Researcher: An exposed methionine, with a tyrosine nearby, marks this site on 2-C-methyl-D-erythritol 2,4-cyclodiphosphate synthase from Saccharophagus degradans.

The target is: MRIGQGVDVHAFGDGDKIVIGGVVIPYERGLVAHSDGDVLLHALCDALLGAAALGDIGKHFPDTDSAYKNACSRTLLRMVYSKLKAKGYSLVNADMTIVAQAPKMAPHISDMRAKIAEDLDTHIDNINVKATTTEQLGFNGRKEGITALATVLIK

The starting 69-residue minibinder is: FSPEEAERYLREIEAGEDSEDEKELDRLAVLAFQLIEQAESASQRRRARKLLDRLWKHQHAVREAKLAQ

Predicted complex (target, then binder):
Amino acid sequence: MRIGQGVDVHAFGDGDKIVIGGVVIPYERGLVAHSDGDVLLHALCDALLGAAALGDIGKHFPDTDSAYKNACSRTLLRMVYSKLKAKGYSLVNADMTIVAQAPKMAPHISDMRAKIAEDLDTHIDNINVKATTTEQLGFNGRKEGITALATVLIK
Amino acid sequence: FSPEEAERYLREIEAGEDSEDEKELDRLAVLAFQLIEQAESASQRRRARKLLDRLWKHQHAVREAKLAQ
């Protein structure tokens, strides 16, 4: 069995919604990104690649490669997982944390778990998502951006 | 992928690339990615790259149209 972890951060910018864990959440701002800005799925991709010792998402899907331009994060997640399966790995479980002062994540967690479980072809009980604030401290607490962490176990 | 297997998958992608079903487009994009990574024929890998580019653009357009609703 092998562990992996990923951490990703995206700043808030202009927009009227965010995408996290595959779920669209209305908000007064969006996240700055070249993609849909799904910071949780990006952290999860890095965790999966890390568990397989394959580096990170930027190594495999560079912004300069036209084949992956305009990729959505759920599709990138499935592509990452297809690389793992080609090497004979499968997911055991994943545990994820969203660090954000706003918006509230709790109403959306079940949907995030369902979408990730679908993308990784696994039972929802193998996918956990939780959220926390930093008690208004630091850049997350000042609503400057959102941090996501992911930890996976593969076999 | 042998050239015979890759040709079948390429034709499957081409037949479905104009779908408005987001799940089908996602499946085809992953299949194109697998061909880029694993097809033995260089010409088939190049064809898969062109298909993936078209799939991303179409998938983006379908997603944007649904979000505007």

Modeller: Its helices 2 and 3 face that methionine, Met79. All structures and binding outcomes here are computed predictions, not measurements. Mutated residues are always the binder's, and their contact partners the target's.

Researcher: What about Ala29Val+Gln34Met on helix 2? Ala29 grazes Thr75 and Met79, and Gln34 grazes Ser82.

Modeller: The pair is predicted to be deleterious. No reliable pose emerges; perhaps valine crowds the target helix.

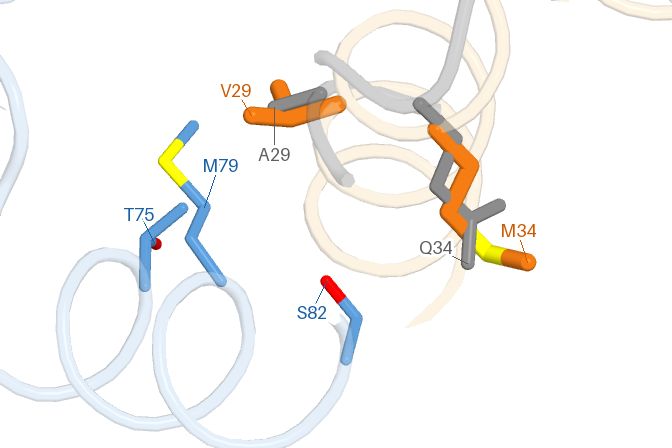
Ala29Val+Gln34Met near Thr75, Met79 and Ser82, with old side chains gray, new ones orange and target residues blue. Dashes in these pictures mark polar contacts in a single prediction; the text follows the consensus of the predictions, so the two can differ.

Researcher: And Lys23Tyr+Arg49Gln+Trp56Gly? Lys23 and Arg49 form salt bridges with Glu118 and Asp65. Trp56, on helix 3, hydrogen-bonds to Ala67's backbone and lies against Ala71, Thr75 and Met79.

Modeller: The prediction is neutral. Both bridges and the tryptophan's contacts disappear, possibly offset by a hydrogen bond from binder Asp53 to Ser66, although Asp53 also nears the like-charged Asp65.

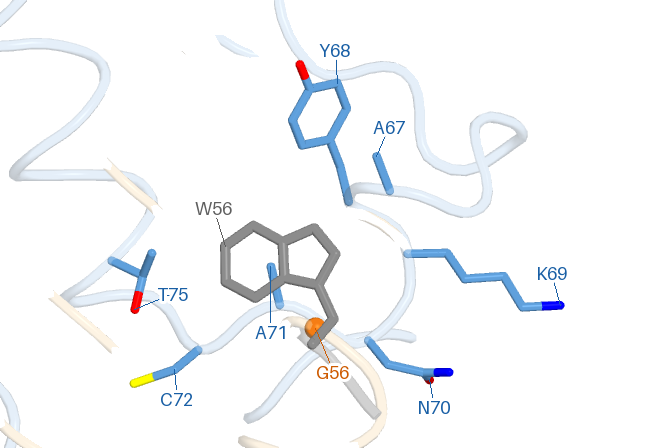
Trp56Gly beside target Ala67, Asn70, Ala71 and Thr75.

Researcher: Ser2Thr+Asp26Asn? Ser2, in a loop, has no lasting contact; Asp26, on helix 2, hydrogen-bonds to Thr75 and pairs with Arg78.

Modeller: This is predicted to be neutral. Asparagine keeps the hydrogen bond and binder Arg63 gains a bridge to Asp36. The charge at 26 seems dispensable.

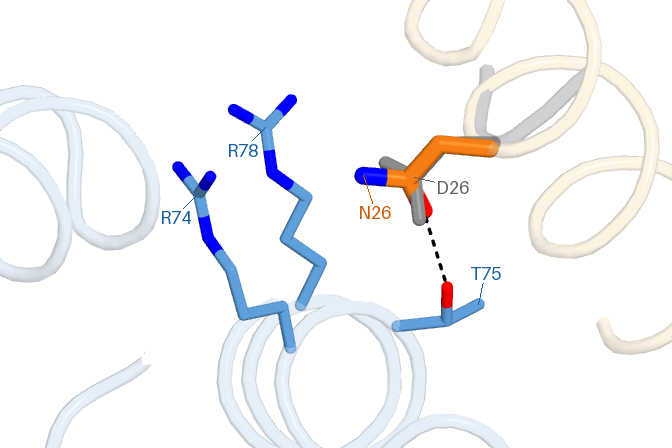
Asp26Asn beside target Thr75 and Arg78.

Researcher: Arg49Lys+Leu52Phe on helix 3? Arg49 pairs with Asp65, while Leu52 rests against Tyr68 and Met79.

Modeller: Binding is predicted to be essentially unchanged. Phenylalanine keeps both partners and lysine loses the bridge; new contacts, including binder His60 with Asn70, may compensate.

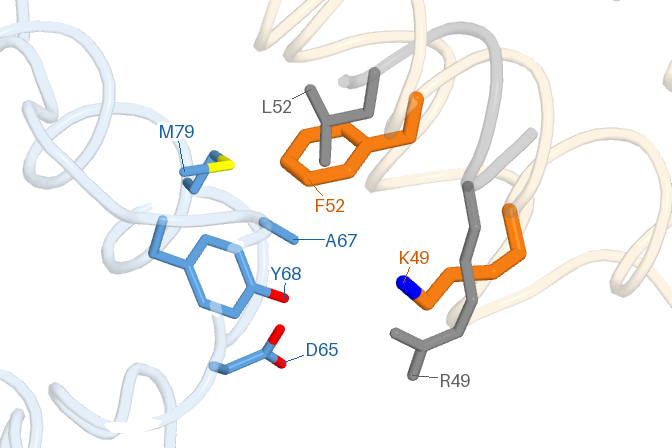
Arg49Lys+Leu52Phe near target Asp65, Tyr68 and Met79.

Researcher: Trp56Phe+His58Asn? Trp56 covers Ala71, Thr75 and Met79; His58 has no regular partner.

Modeller: A deleterious effect is predicted, with no dependable pose. Since a variant with glycine at 56 is tolerated, losing tryptophan's contacts hardly explains it.

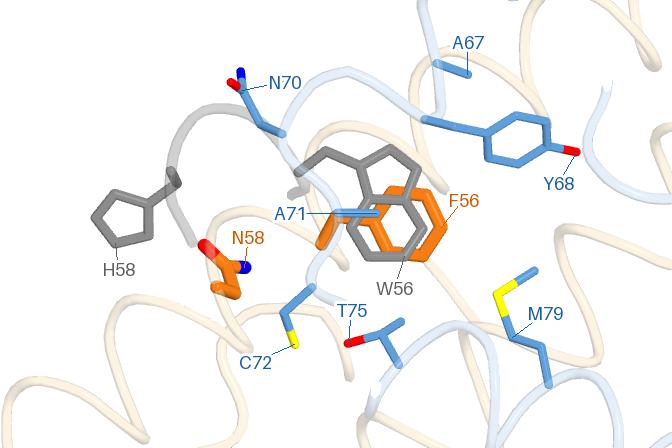
Trp56Phe+His58Asn with target Ala71, Thr75 and Met79.

Researcher: What of Asp26Ser+Arg49Tyr, replacing the partners of Arg78 and Asp65?

Modeller: It is predicted to be deleterious, and its placement is uncertain. Removing these two salt bridges together may cost too much.

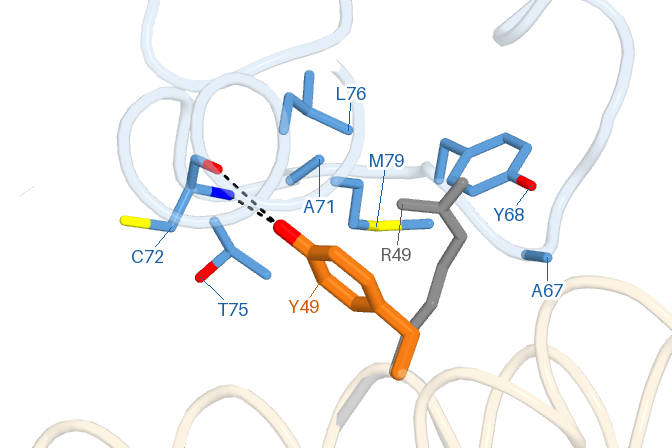
Arg49Tyr near target Tyr68 and Met79, with the old binder overlaid on the new pose.

Researcher: Phe33Tyr+Arg49Asn+Lys57Ser? Phe33, on helix 2, nestles among Phe61, Tyr68, Met79 and Lys83. Arg49 bridges to Asp65, and Lys57 brushes Asn70.

Modeller: The variant is predicted to be deleterious. Its contacts are unresolved, but a hydroxyl may suit that largely nonpolar pocket poorly.

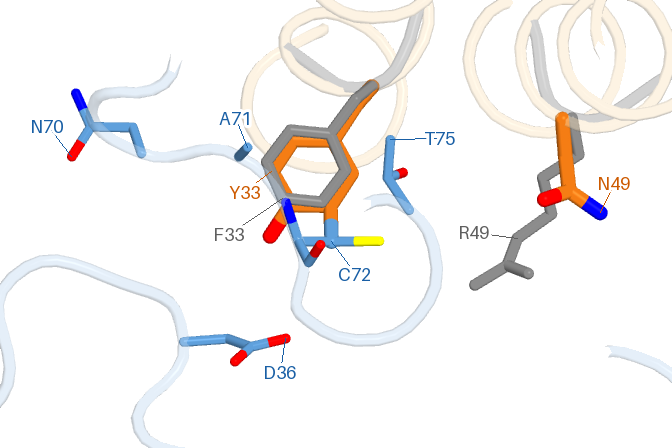
Phe33Tyr+Arg49Asn near target Asp36, Asn70 and Cys72, with the old binder overlaid on the new pose.

Researcher: Phe33Met+Trp56Met+Arg63Ile? Both aromatics touch Met79, and Arg63 skims Cys72.

Modeller: Together they are predicted to be deleterious, leaving no clear pose. Losing the ring at 33 could matter, though nothing isolates it.

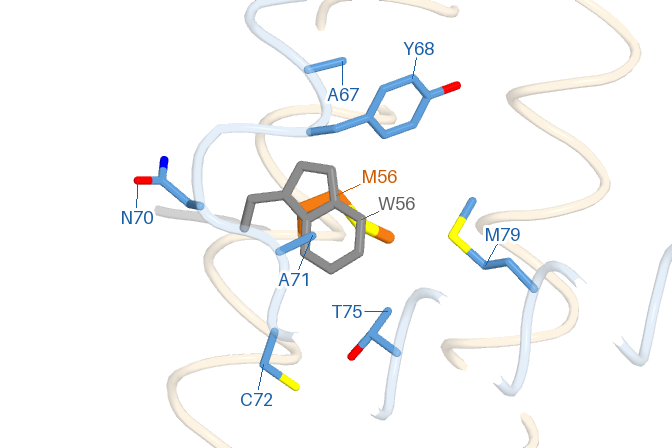
Trp56Met near target Ala71, Thr75 and Met79.

Researcher: Lys23Tyr+Leu67Arg? Lys23 pairs with Glu118; Leu67, near the end of helix 3, lightly touches Lys17 and Val24.

Modeller: The predicted effect is deleterious. The pose is unreliable, but arginine near target Lys17 might be repelled.

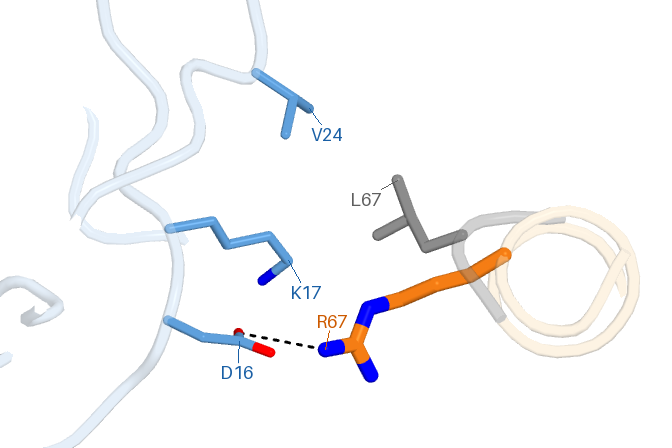
Leu67Arg beside target Asp16, Lys17 and Val24.

Researcher: Ala29His+Val30Tyr+Ile36Phe? Ala29 and Val30 skim the helix bearing Met79, and Ile36 grazes Tyr68.

Modeller: These are predicted to be deleterious. No pose is convincing; three bulky rings may overfill the space.

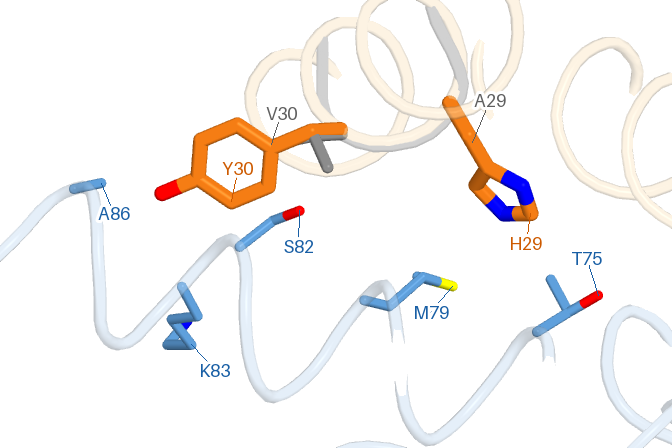
Ala29His+Val30Tyr near target Thr75, Met79 and Ser82, with the old binder overlaid on the new pose.

Researcher: Phe33Ser+Arg49Ala+Leu67Phe? Phe33 fills the pocket beside Met79, Arg49 pairs with Asp65, and Leu67 brushes Lys17 and Val24.

Modeller: The combination is predicted to be deleterious, without a trustworthy pose. Serine probably leaves the pocket unfilled. The starting sequence remains the best design so far.

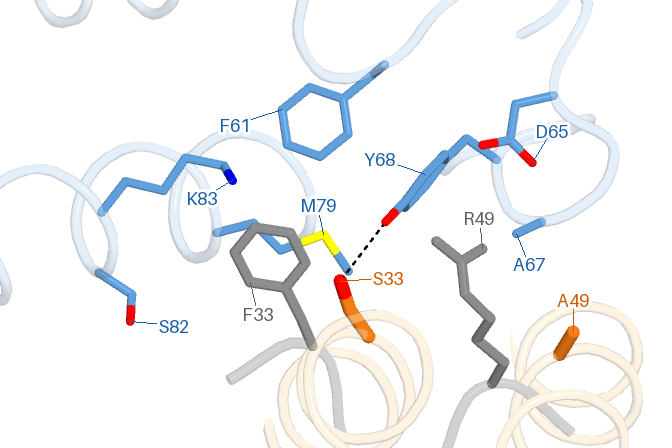
Phe33Ser+Arg49Ala near target Phe61, Asp65, Tyr68 and Met79.

Researcher: Gln38Phe+Trp56Met? Gln38, on helix 2, just reaches Ala86; Trp56 hydrogen-bonds to Ala67 and covers Ala71, Thr75 and Met79.

Modeller: This is predicted to be strongly beneficial and becomes the best design so far. Phe38 settles against Ala86, and Met56 against Ala67, Ala71 and Thr75. Binder His60 gains contact with Asn70, while Leu52 loses Met79. Better nonpolar fit is plausible, but neither mutation can take sole credit.

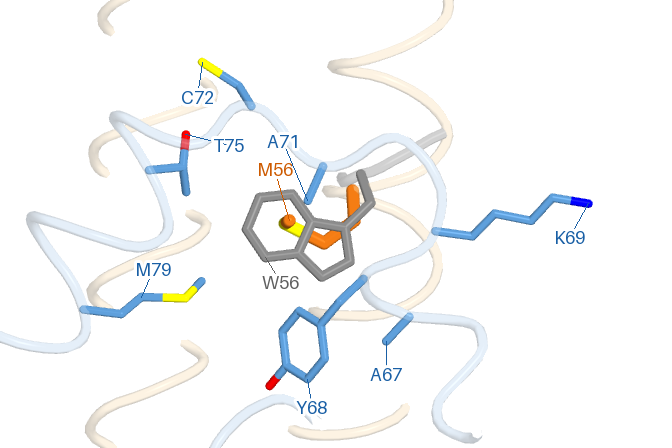
Trp56Met beside target Ala67, Ala71, Thr75 and Met79.

Researcher: On that background, Asp26Ser+Ala29Ser? Asp26 engages Thr75 and Arg78, and Ala29 grazes Thr75 and Met79.

Modeller: The pair is predicted to be beneficial, and both are carried forward. Ser26 keeps the Thr75 hydrogen bond without the Arg78 bridge, while Ser29 touches as lightly as alanine. The contacts do not explain the gain.

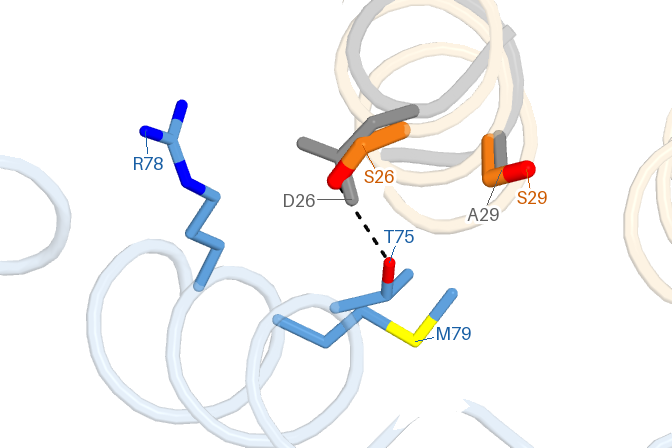
Asp26Ser+Ala29Ser beside target Thr75, Arg78 and Met79.

Researcher: Ser26Thr+Arg49Ile? Ser26 hydrogen-bonds to Thr75, and Arg49 still pairs with Asp65.

Modeller: A strongly deleterious effect is predicted, and the binder's placement is unclear. Both new side chains are beta-branched, which may strain their helices.

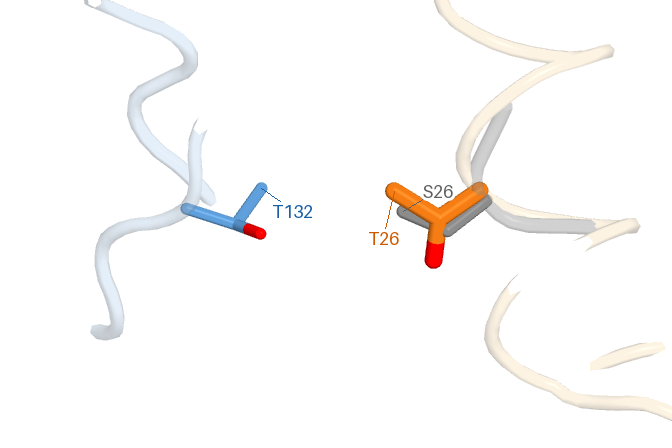
Ser26Thr near target Thr132, with the old binder overlaid on the new pose.

Researcher: Glu37Tyr+Met56Trp+His60Asn? Glu37 forms a salt bridge with Lys83, Met56 now lies against Ala71, Thr75 and Met79, and His60 leans on Asn70.

Modeller: This is predicted to be strongly deleterious, with no reliable pose. Losing the Lys83 bridge or restoring bulk at 56 could contribute, but the three effects cannot be separated.

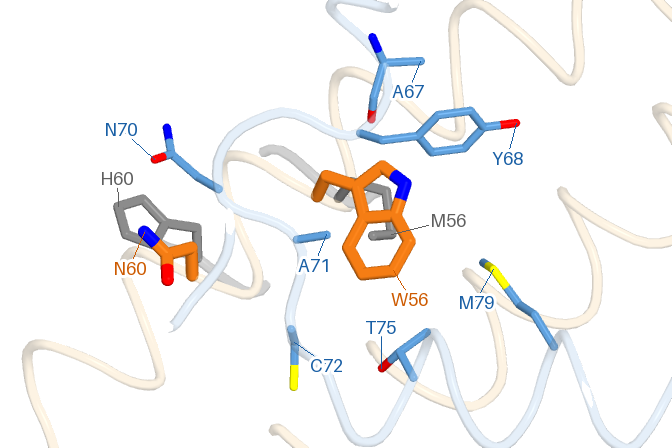
Met56Trp+His60Asn near target Asn70, Ala71, Thr75 and Met79.

Researcher: Ser29Ala+Phe38Arg+Asp53Arg? Ser29 skims Thr75 and Met79, Phe38 rests on Ala86, and Asp53, on helix 3, just reaches Ala67.

Modeller: Predicted to be beneficial, this variant becomes the best design so far. Ala29 and Arg38 keep their predecessors' contacts, while Arg53 bridges to Asp65, hydrogen-bonds to Ser66 and lies against Ala67. A long, positive side chain near acidic Asp65 is the likeliest reason, though it is not isolated.

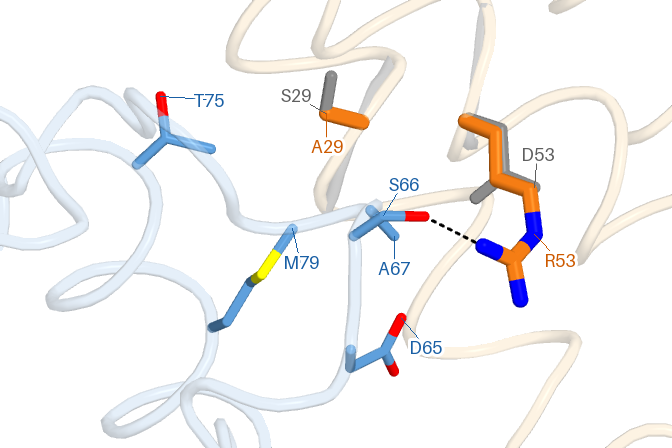
Ser29Ala+Asp53Arg near target Asp65, Ser66, Ala67, Thr75 and Met79.

Researcher: Ser26Gln+Leu52Trp+Arg53Glu? Ser26 hydrogen-bonds to Thr75, Leu52 touches Tyr68, and Arg53 engages Asp65, Ser66 and Ala67.

Modeller: The prediction is strongly deleterious, and the contacts are unresolved. Glutamate may repel Asp65, and the two larger side chains may crowd the interface.

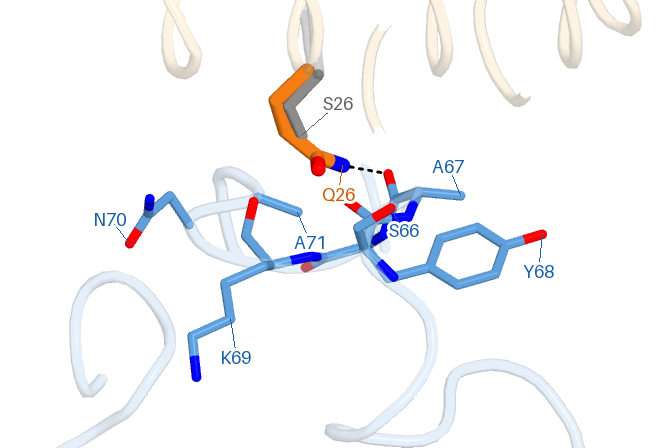
Ser26Gln near target Ala67, Tyr68 and Asn70, with the old binder overlaid on the new pose.

Researcher: Which design is best overall?

Modeller: The one carrying Asp26Ser+Gln38Arg+Asp53Arg+Trp56Met, which has a confidently modelled interface and is predicted to bind far better than the start.

Its sequence is: FSPEEAERYLREIEAGEDSEDEKELSRLAVLAFQLIERAESASQRRRARKLLRRLMKHQHAVREAKLAQ

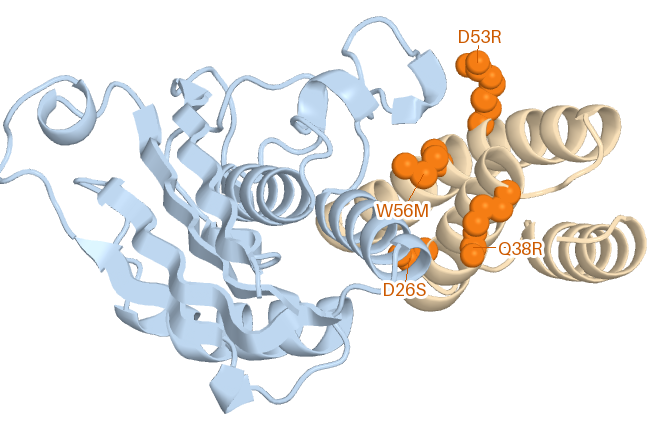
The final complex, with the target pale blue, the binder pale orange and side chains that differ from the start as orange spheres.

Researcher: What does this target want from a binder?

Modeller: The predictions favor a nonpolar centre: binder Phe33 against Phe61, Met79 and Lys83, Leu52 against Tyr68, and a flexible Met56 across Ala71, Thr75 and Met79. Around it they favor complementary charges, with binder Arg53, Glu37, Lys23 and Arg63 meeting target Asp65, Lys83, Glu118 and Asp36 respectively. A small hydrogen-bonding serine at 26 suits Thr75, and either phenylalanine or arginine at 38 can cover Ala86.

They disfavor replacing Phe33, adding bulk at 29 and 30, putting beta-branched residues at 26 and 49, and making 53 acidic. Every variant combines mutations, so these preferences are inferences that depend on context: Asp26Ser and Trp56Met each appear in both a beneficial and a deleterious prediction.